Target, a polymerase beta nucleotidyltransferase domain-containing protein from Pseudomonadota: MNPDVSAAHKLIRCSLPPEAAKLWLFGSRARGDARRWSDIDIAVEPLRRLPPGLLAELREMLAESSLLLDVDLVDLSAASPALRNVIKEEGIAWND

Starting binder, a nanobody (VHH): EVQLVESGGGLVQAGGSLRLSCVASGITIRNDAMAWYRQPPGNERDWVATILGDETFYADSVKGRFTVSRDNAKNTLYLQMNSLEPEDTATYYCWDEDAEIWGQGTLVTVSS

Computed backbone of the complex, before any changes:
Amino acid sequence: MNPDVSAAHKLIRCSLPPEAAKLWLFGSRARGDARRWSDIDIAVEPLRRLPPGLLAELREMLAESSLLLDVDLVDLSAASPALRNVIKEEGIAWND
Amino acid sequence: EVQLVESGGGLVQAGGSLRLSCVASGITIRNDAMAWYRQPPGNERDWVATILGDETFYADSVKGRFTVSRDNAKNTLYLQMNSLEPEDTATYYCWDEDAEIWGQGTLVTVSS
């Protein structure tokens, strides 16, 4: 596993424990056509109402970290129907 | 038996300081991804701070006032809380992401 992918998961889970949200990997890394420098695309499926601004803080934390790869966090509860379908079709559960 | 035990909470006046401890037993926390959370009265648990390796991260509401650190020899996670405000009143919990366990919490009350 790419060490940035593993570190991103840990950082996200520190702010979004399993009881708060399900996580889905999507995009090129879910399709299996990711390159070494490909973004990490993560969909967040809240299991309860999340504090306002939490995802913005999490995005800033990921941007400030030593990660080399960009992390894209999408809130499934607010996603367009098209994006929800993409994640439904190709998303991989990332719920460790 | 695996557990995390928080301590160091109490009553403090606004502007004051406290240091919380989270002592782990049954696991070694060296290099675990760990976090502090707080639960204000009648509210959900809110993320406060994260430590992963040598990196630390803070919620906007506590940046510059709180510092998370870890002492591997004592198997203990710390939260140094300075310039405390009444809004910091909460039960504080530690969370170990790698082990997926919560502590039982320690109450911090900040009076105006």

The site covered two helical stretches of the target, one carrying Lys10, Leu11, Arg13, Cys14 and Ser15 and the other Leu54, Glu57 and Met61, along with nearby loop residues such as Pro17, Arg48, Ser65 and Ser66. The nanobody met it with both its CDR loops and its framework. Numbering is sequential along each chain and follows no antibody scheme.

All structures and binding effects described here were predicted by computation, not measured in a laboratory. Each trial mutated the best design so far, called the template, and the mutated positions always belong to the binder.

Trial 1 was L52I+F57W, both in CDR2. Leu52 had rested against target Ala7, Lys10 and Leu11, and Phe57 against Leu11, Met61 and Ser65. The predicted effect on binding was a large reduction. No reliable complex emerged, so neither the change in branching nor the larger ring could be singled out.

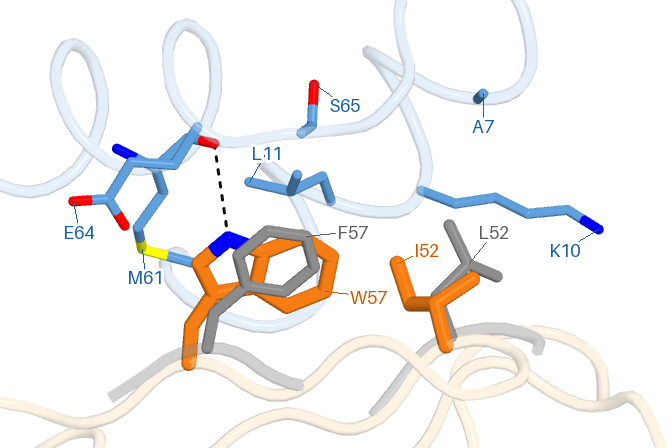
L52I+F57W near target Lys10, Leu11, Met61 and Ser65, with old side chains in gray, new ones in orange and target residues in blue. In every panel, a dashed line is a polar contact in that particular model; a bond that most other predictions lack is treated as absent in the text.

Trial 2, W95V, replaced a CDR3 tryptophan that lay against target Pro17 and Pro18. With valine present, the binder's predicted hold loosened greatly, and its position became uncertain. Aromatic rings stack well on prolines, and valine was probably too short to cover them.

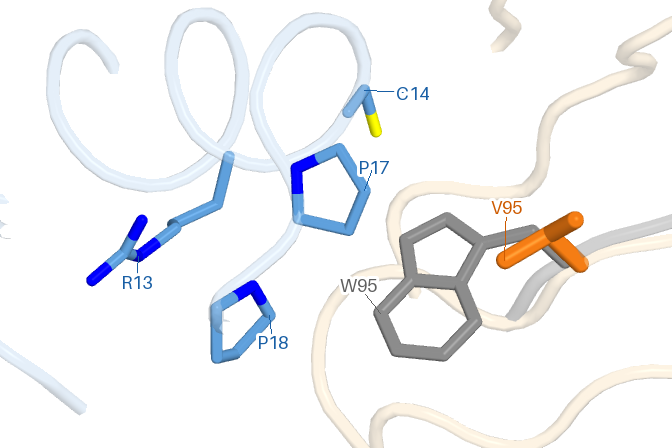
W95V, overlaid on the template's pose, near target Cys14, Pro17 and Pro18.

Trial 3 combined T50I+F57H+A59R in CDR2. Thr50 had touched target Cys14, Phe57 had touched Leu11, Met61 and Ser65, and Ala59 had only grazed Glu57. With these installed, the design was predicted to be a far superior binder and became the template. Ile50 added contact with target Met61, His57 gave up Leu11, and Arg59 formed a salt bridge with Glu57. That charge pair was a plausible source of the gain, though this trial did not isolate it.

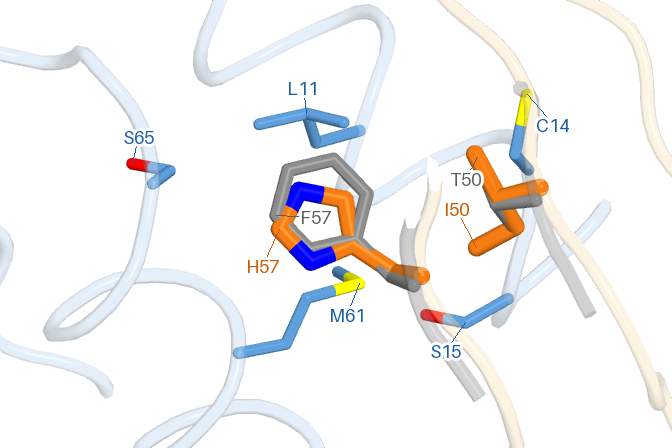
T50I and F57H near target Leu11, Cys14, Met61 and Ser65.

Trial 4, I50T, reverted the isoleucine that touched target Cys14 and Met61. Predicted binding went up, and the template now carried only F57H+A59R. Thr50 kept Cys14 alone, while binder Trp47 gained target Leu58 and binder Leu52 lost Ala7. A smaller or more polar side chain apparently sat more comfortably here than isoleucine, despite touching less.

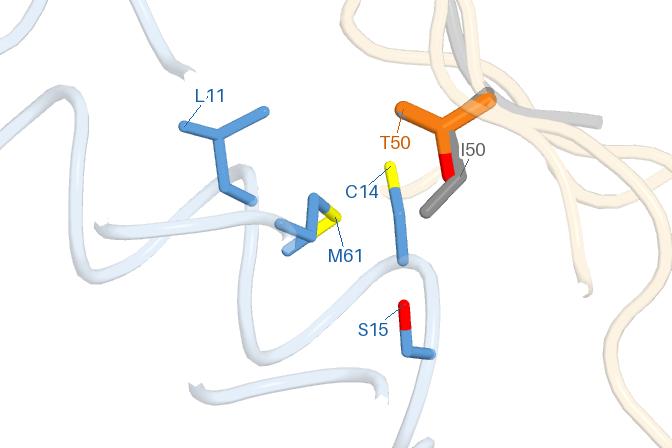
I50T near target Cys14, Ser15 and Met61.

Trial 5 was A35P+L52F+R59N. In CDR1, Ala35 had sat against target Cys14, while Leu52 touched Leu11 and Arg59 touched Leu54 and paired with Glu57. Compared with the template, the variant showed a large loss of predicted affinity and could not be placed reliably. Backbone strain from proline, crowding by phenylalanine and the missing positive charge were all possible causes.

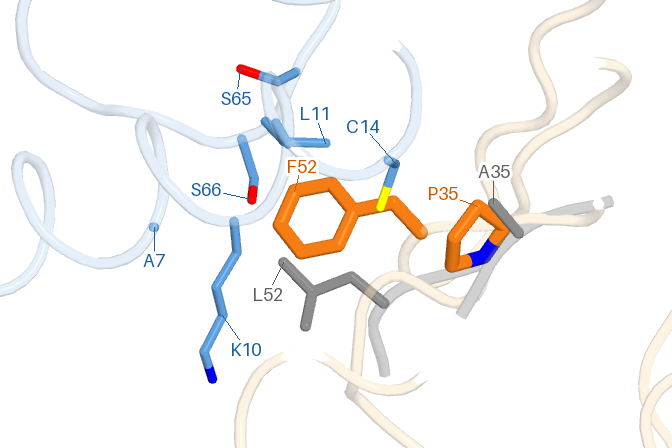
A35P and L52F near target Lys10, Leu11 and Cys14.

Trial 6 was L52E+E97T. Leu52 had contacted target Leu11, and Glu97 in CDR3 had lain along Lys10, Arg13 and Cys14. The pair appeared highly unfavorable to predicted binding, leaving no credible complex. A carboxylate against the target's leucine was a likely liability, but its effect could not be separated from that of Thr97.

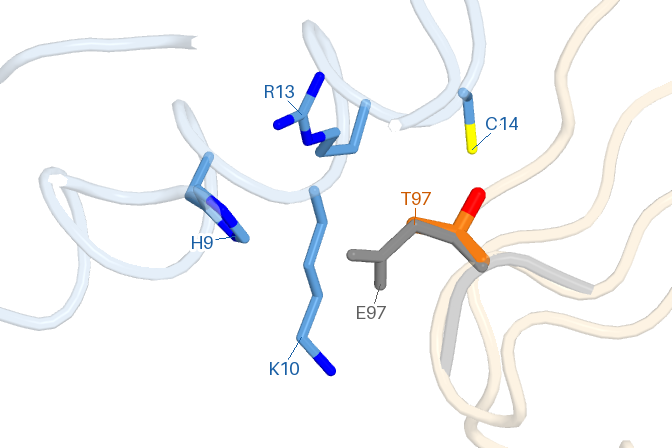
E97T, overlaid on the template's pose, near target Lys10, Arg13 and Cys14.

Trial 7, L52Y+H57D+R59Q, altered the CDR2 residues touching target Leu11 (Leu52), Met61 and Ser65 (His57), and Leu54 and Glu57 (Arg59). The computed effect on binding was a steep reduction, with no dependable pose. Adding an acid and removing a base beside an acidic target helix may have contributed, as may the bulk of tyrosine.

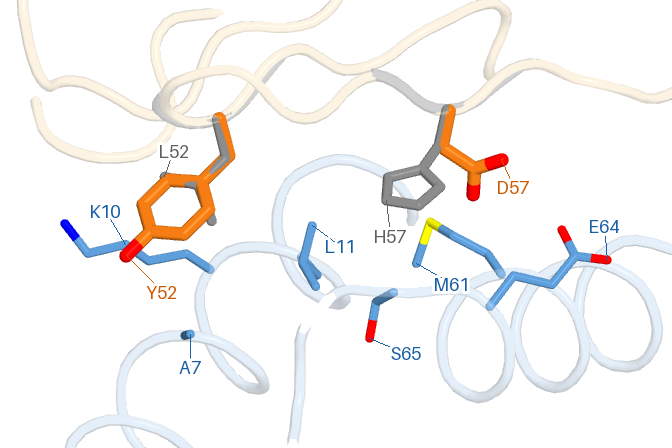
L52Y and H57D, overlaid on the template's pose, near target Leu11, Met61 and Glu64.

Trial 8 was L52E+H57L. Leu52 had met target Leu11, and His57 had met Met61 and Ser65. With both mutations present, the modelled hold slackened greatly and the binder found no clear position. This second loss involving Glu52 was consistent with a need for a nonpolar residue there, though Leu57 was not tested alone.

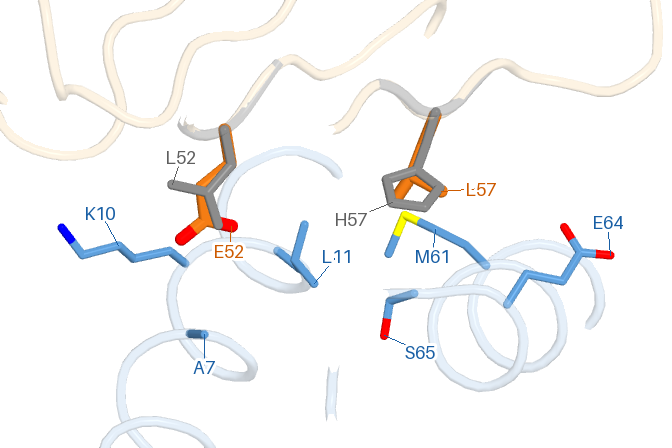
L52E+H57L, overlaid on the template's pose, near target Leu11, Met61 and Ser65.

Trial 9 was T50N+E55Q. Thr50 had touched target Cys14, and Glu55 had rested on Ser65 while hydrogen bonding to the side chain and backbone of Ser66. The result was predicted to be an inferior binder. Asn50 hydrogen bonded to target Ser15 and the Cys14 backbone, while binder Tyr37 shifted from Cys14 toward Arg13 and Leu16, and binder Arg45 paired with Glu19. Gln55 kept the bonds to Ser66, but both it and His57 lost Ser65. A neutral amide may have anchored that loop less well than a carboxylate.

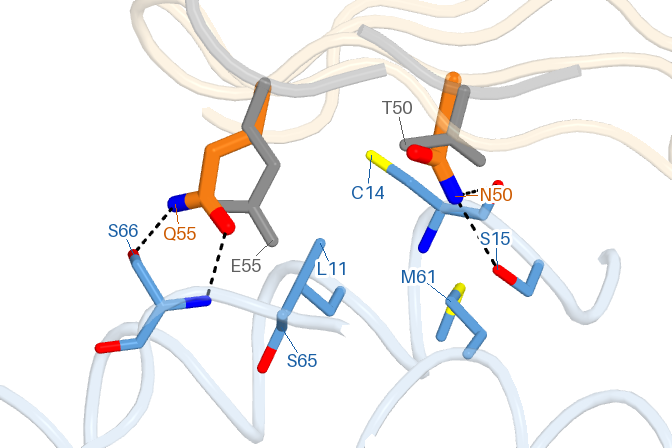
T50N+E55Q near target Cys14, Ser15, Ser65 and Ser66.

Trial 10, A35F+E55Q, changed the alanine against target Cys14 and the glutamate at Ser65 and Ser66. Predicted binding went down sharply, and no trustworthy complex formed. Since Gln55 had still allowed a pose in trial 9, suspicion fell on the phenyl ring in a space that had held a methyl group.

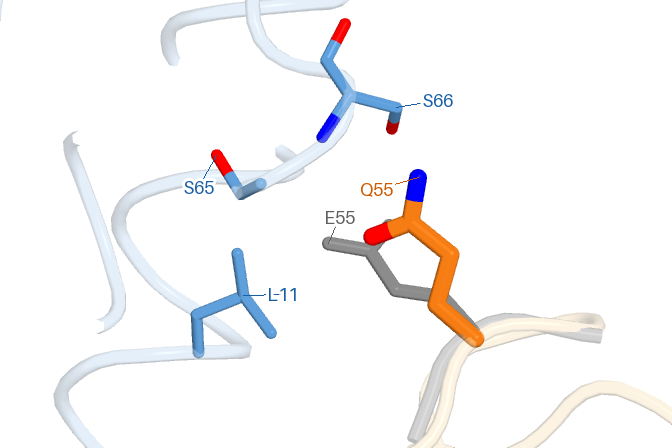
E55Q, overlaid on the template's pose, near target Ser65 and Ser66.

Trial 11 was D32N+H57F+R59A. Asp32 in CDR1 had no lasting target contact, His57 touched Met61 and Ser65, and Arg59 touched Leu54 and paired with Glu57. Relative to the template, the variant showed a large loss of computed affinity. Asn32 stayed free, Phe57 regained target Leu11 and binder Lys63 paired with Glu60, but Ala59 only brushed Glu57. Losing the salt bridge at position 59 was the likeliest cause.

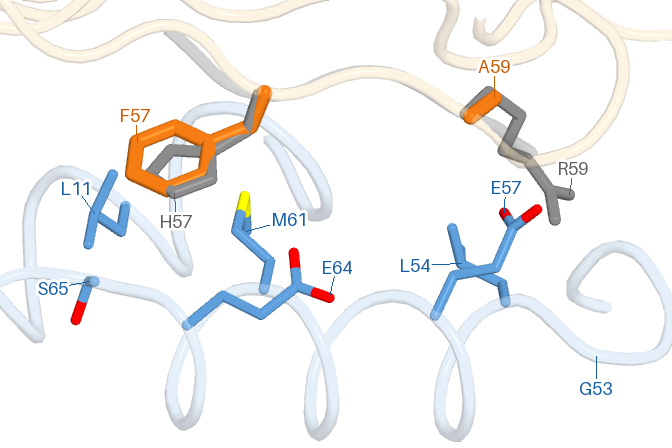
H57F and R59A near target Leu11, Leu54, Glu57 and Met61.

Trial 12 was E97A+E100K in CDR3. Glu97 had lain along target Lys10, Arg13 and Cys14, and Glu100 had no persistent partner. The pair proved favorable to predicted binding and joined F57H+A59R in the template. Ala97 kept Arg13 and Cys14, Lys100 reached target Asp96 without a salt bridge, and binder Trp95 gained Cys14. Alanine may have let the loop settle closer, or lysine may have suited the acidic neighbor better.

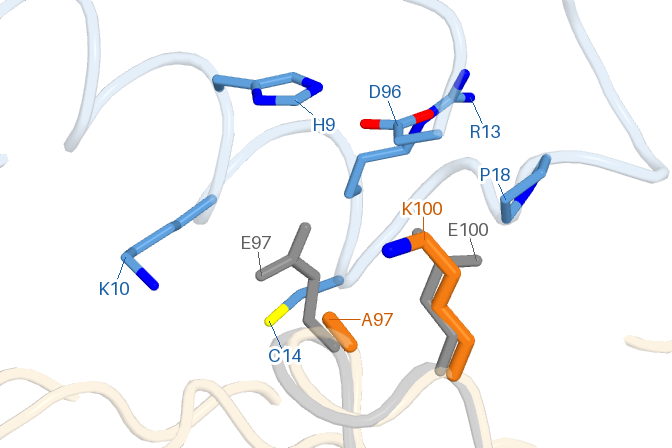
E97A+E100K near target Lys10, Arg13, Cys14 and Asp96.

Trial 13 was D98I+K100D. Asp98 had formed a salt bridge with target Lys10, and Lys100 had touched target Asp96. The predicted effect was a large reduction in binding, with no convincing pose. The mutations removed a charge pair and put an acid near another acid, and either could have mattered.

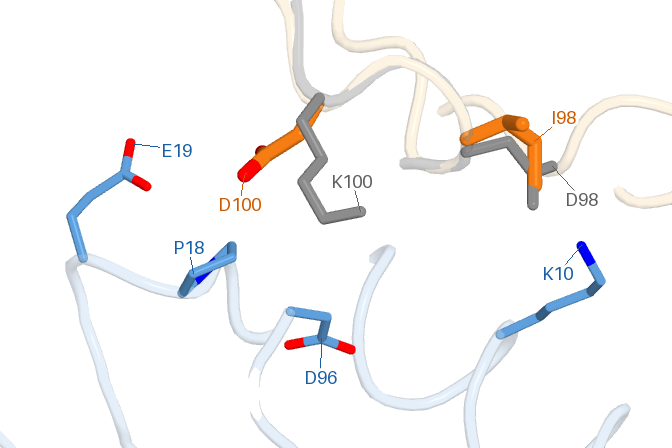
D98I+K100D, overlaid on the template's pose, near target Lys10, Glu19 and Asp96.

Trial 14 was H57G+R59S+D98K. His57 had touched target Met61 and Ser65, and Asp98 had paired with Lys10. Arg59 had paired with target Glu57, touched Leu54 and hydrogen bonded to the Pro52 backbone. With these mutations, the predicted hold loosened greatly and the binder's placement was unresolved. Removing two salt bridges and setting a lysine against target Lys10 probably cost too much together.

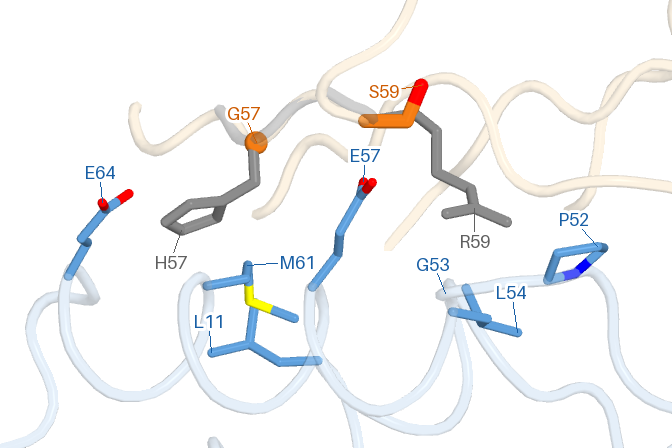
H57G and R59S, overlaid on the template's pose, near target Pro52, Leu54, Glu57 and Met61.

Trial 15, T50S, trimmed the threonine against target Cys14. The design was predicted to be a roughly equivalent binder, and the template stood. Ser50 kept the same contact, so the methyl group seemed dispensable.

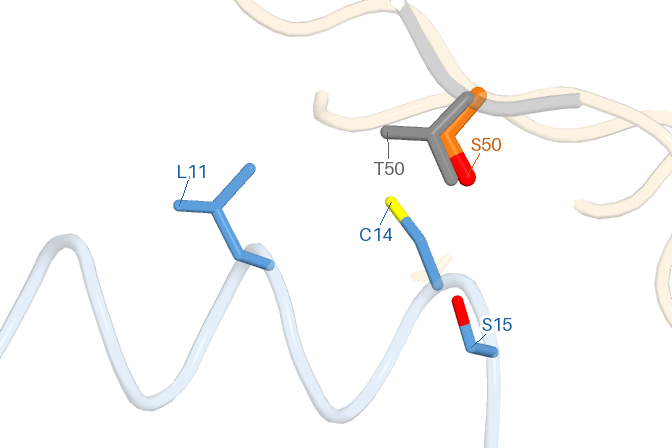
T50S near target Leu11, Cys14 and Ser15.

Trial 16, R59K, replaced the arginine that engaged target Pro52, Leu54 and Glu57. Predicted binding stayed about where it was, and the mutation was not kept. Lys59 retained only the salt bridge to Glu57, with some reshuffling of contacts elsewhere. The positive charge therefore seemed to matter more than arginine's additional contacts.

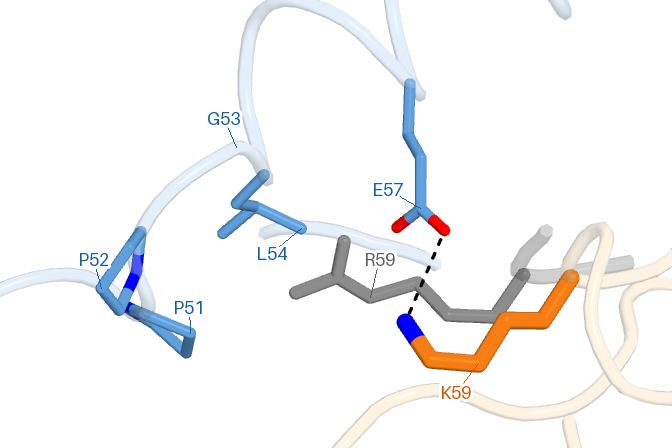
R59K near target Pro52, Leu54 and Glu57.

Trial 17 tested T50N alone, at the threonine touching target Cys14. The variant showed essentially no change in predicted affinity, and Thr50 was retained. Asn50 touched Cys14 without the hydrogen bonds seen in trial 9. This pointed toward E55Q as the cause of that earlier loss, although the template had changed in between.

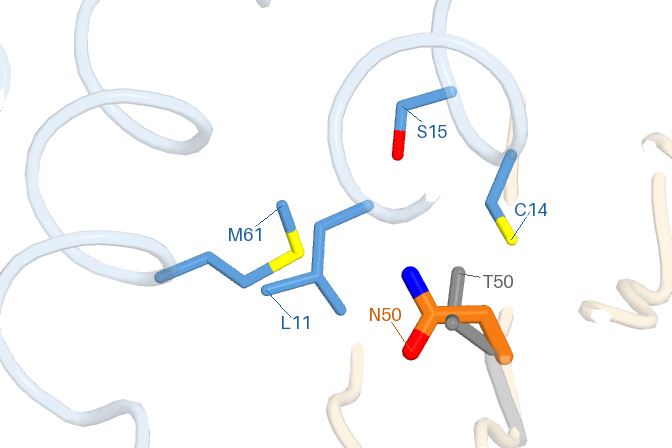
T50N near target Cys14, Ser15 and Met61.

Trial 18, D98P, replaced the aspartate paired with target Lys10. It was strongly unfavorable to predicted binding. Pro98 made no lasting contact, binder Leu52 lost target Lys10, Ala97 lost Cys14 and Arg59 lost Leu54. The missing salt bridge was the likely reason, perhaps compounded by proline reshaping CDR3.

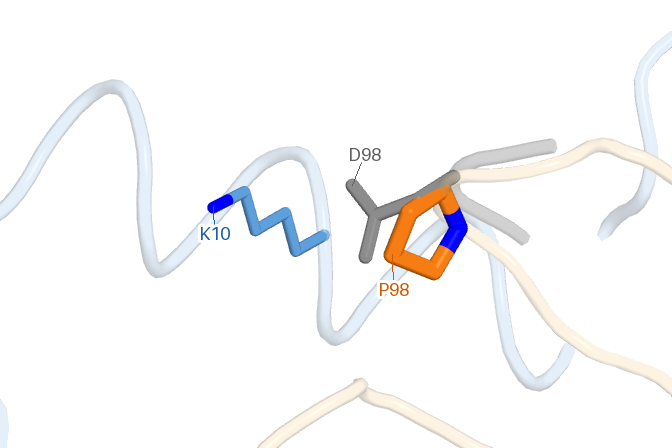
D98P near target Lys10.

Trial 19, H57F, reverted the histidine on target Met61 and Ser65. The predicted effect on binding was about neutral, so the template stood. Phe57 kept both contacts and added target Leu11. With the two rings apparently interchangeable, position 59 became the best explanation for both the gain in trial 3 and the loss in trial 11.

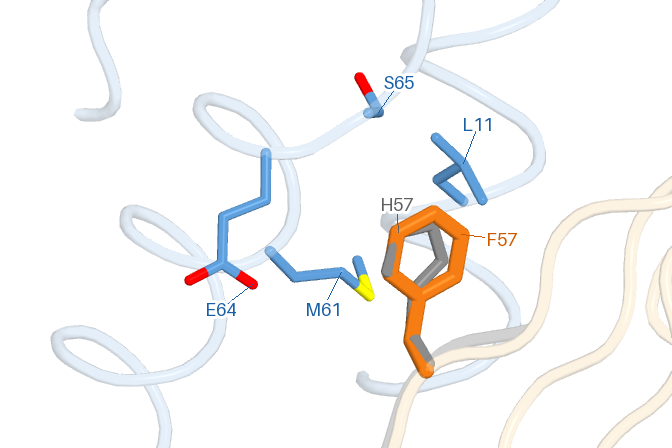
H57F near target Leu11, Met61 and Ser65.

The best design overall came from trial 12 and carried F57H+A59R+E97A+E100K. It had a confidently modelled interface and was predicted to bind far better than the starting nanobody.

Its sequence: EVQLVESGGGLVQAGGSLRLSCVASGITIRNDAMAWYRQPPGNERDWVATILGDETHYRDSVKGRFTVSRDNAKNTLYLQMNSLEPEDTATYYCWDADAKIWGQGTLVTVSS

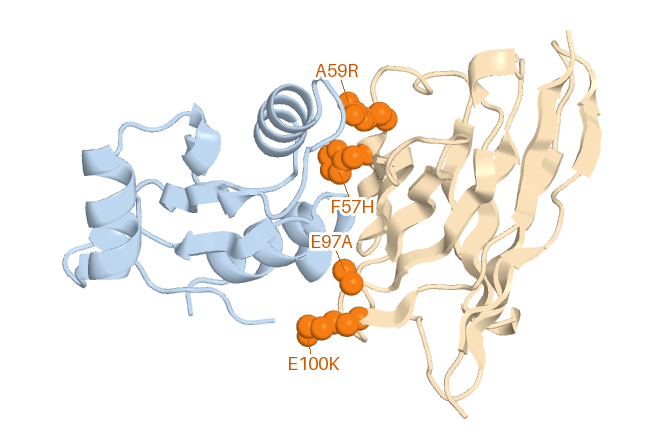
The whole final complex, with the target in pale blue, the binder in pale orange and the side chains that differ from the start as orange spheres.

Against this target, the predictions favored a snug center around Cys14 flanked by two salt bridges: arginine or lysine at binder position 59 facing target Glu57, and binder Asp98 facing target Lys10. They also favored the broad ring of binder Trp95 over target Pro17 and Pro18. Position 50 did best with a small polar residue (threonine, serine or asparagine), and position 57 accepted histidine or phenylalanine against target Met61. Ala97 and Lys100 helped as a pair.

On weaker evidence from combined mutations, the predictions favored keeping binder Ala35 small against target Cys14, Leu52 against Leu11 and Glu55 at Ser66. Binder framework residues Tyr37, Glu44, Trp47 and Trp102 also contacted the target but were never varied. The changes to avoid, by these predictions, were shrinking Trp95, placing isoleucine at 50, removing the charge at 59 or 98, and probably adding bulk at 35 or bulk or an acid at 52.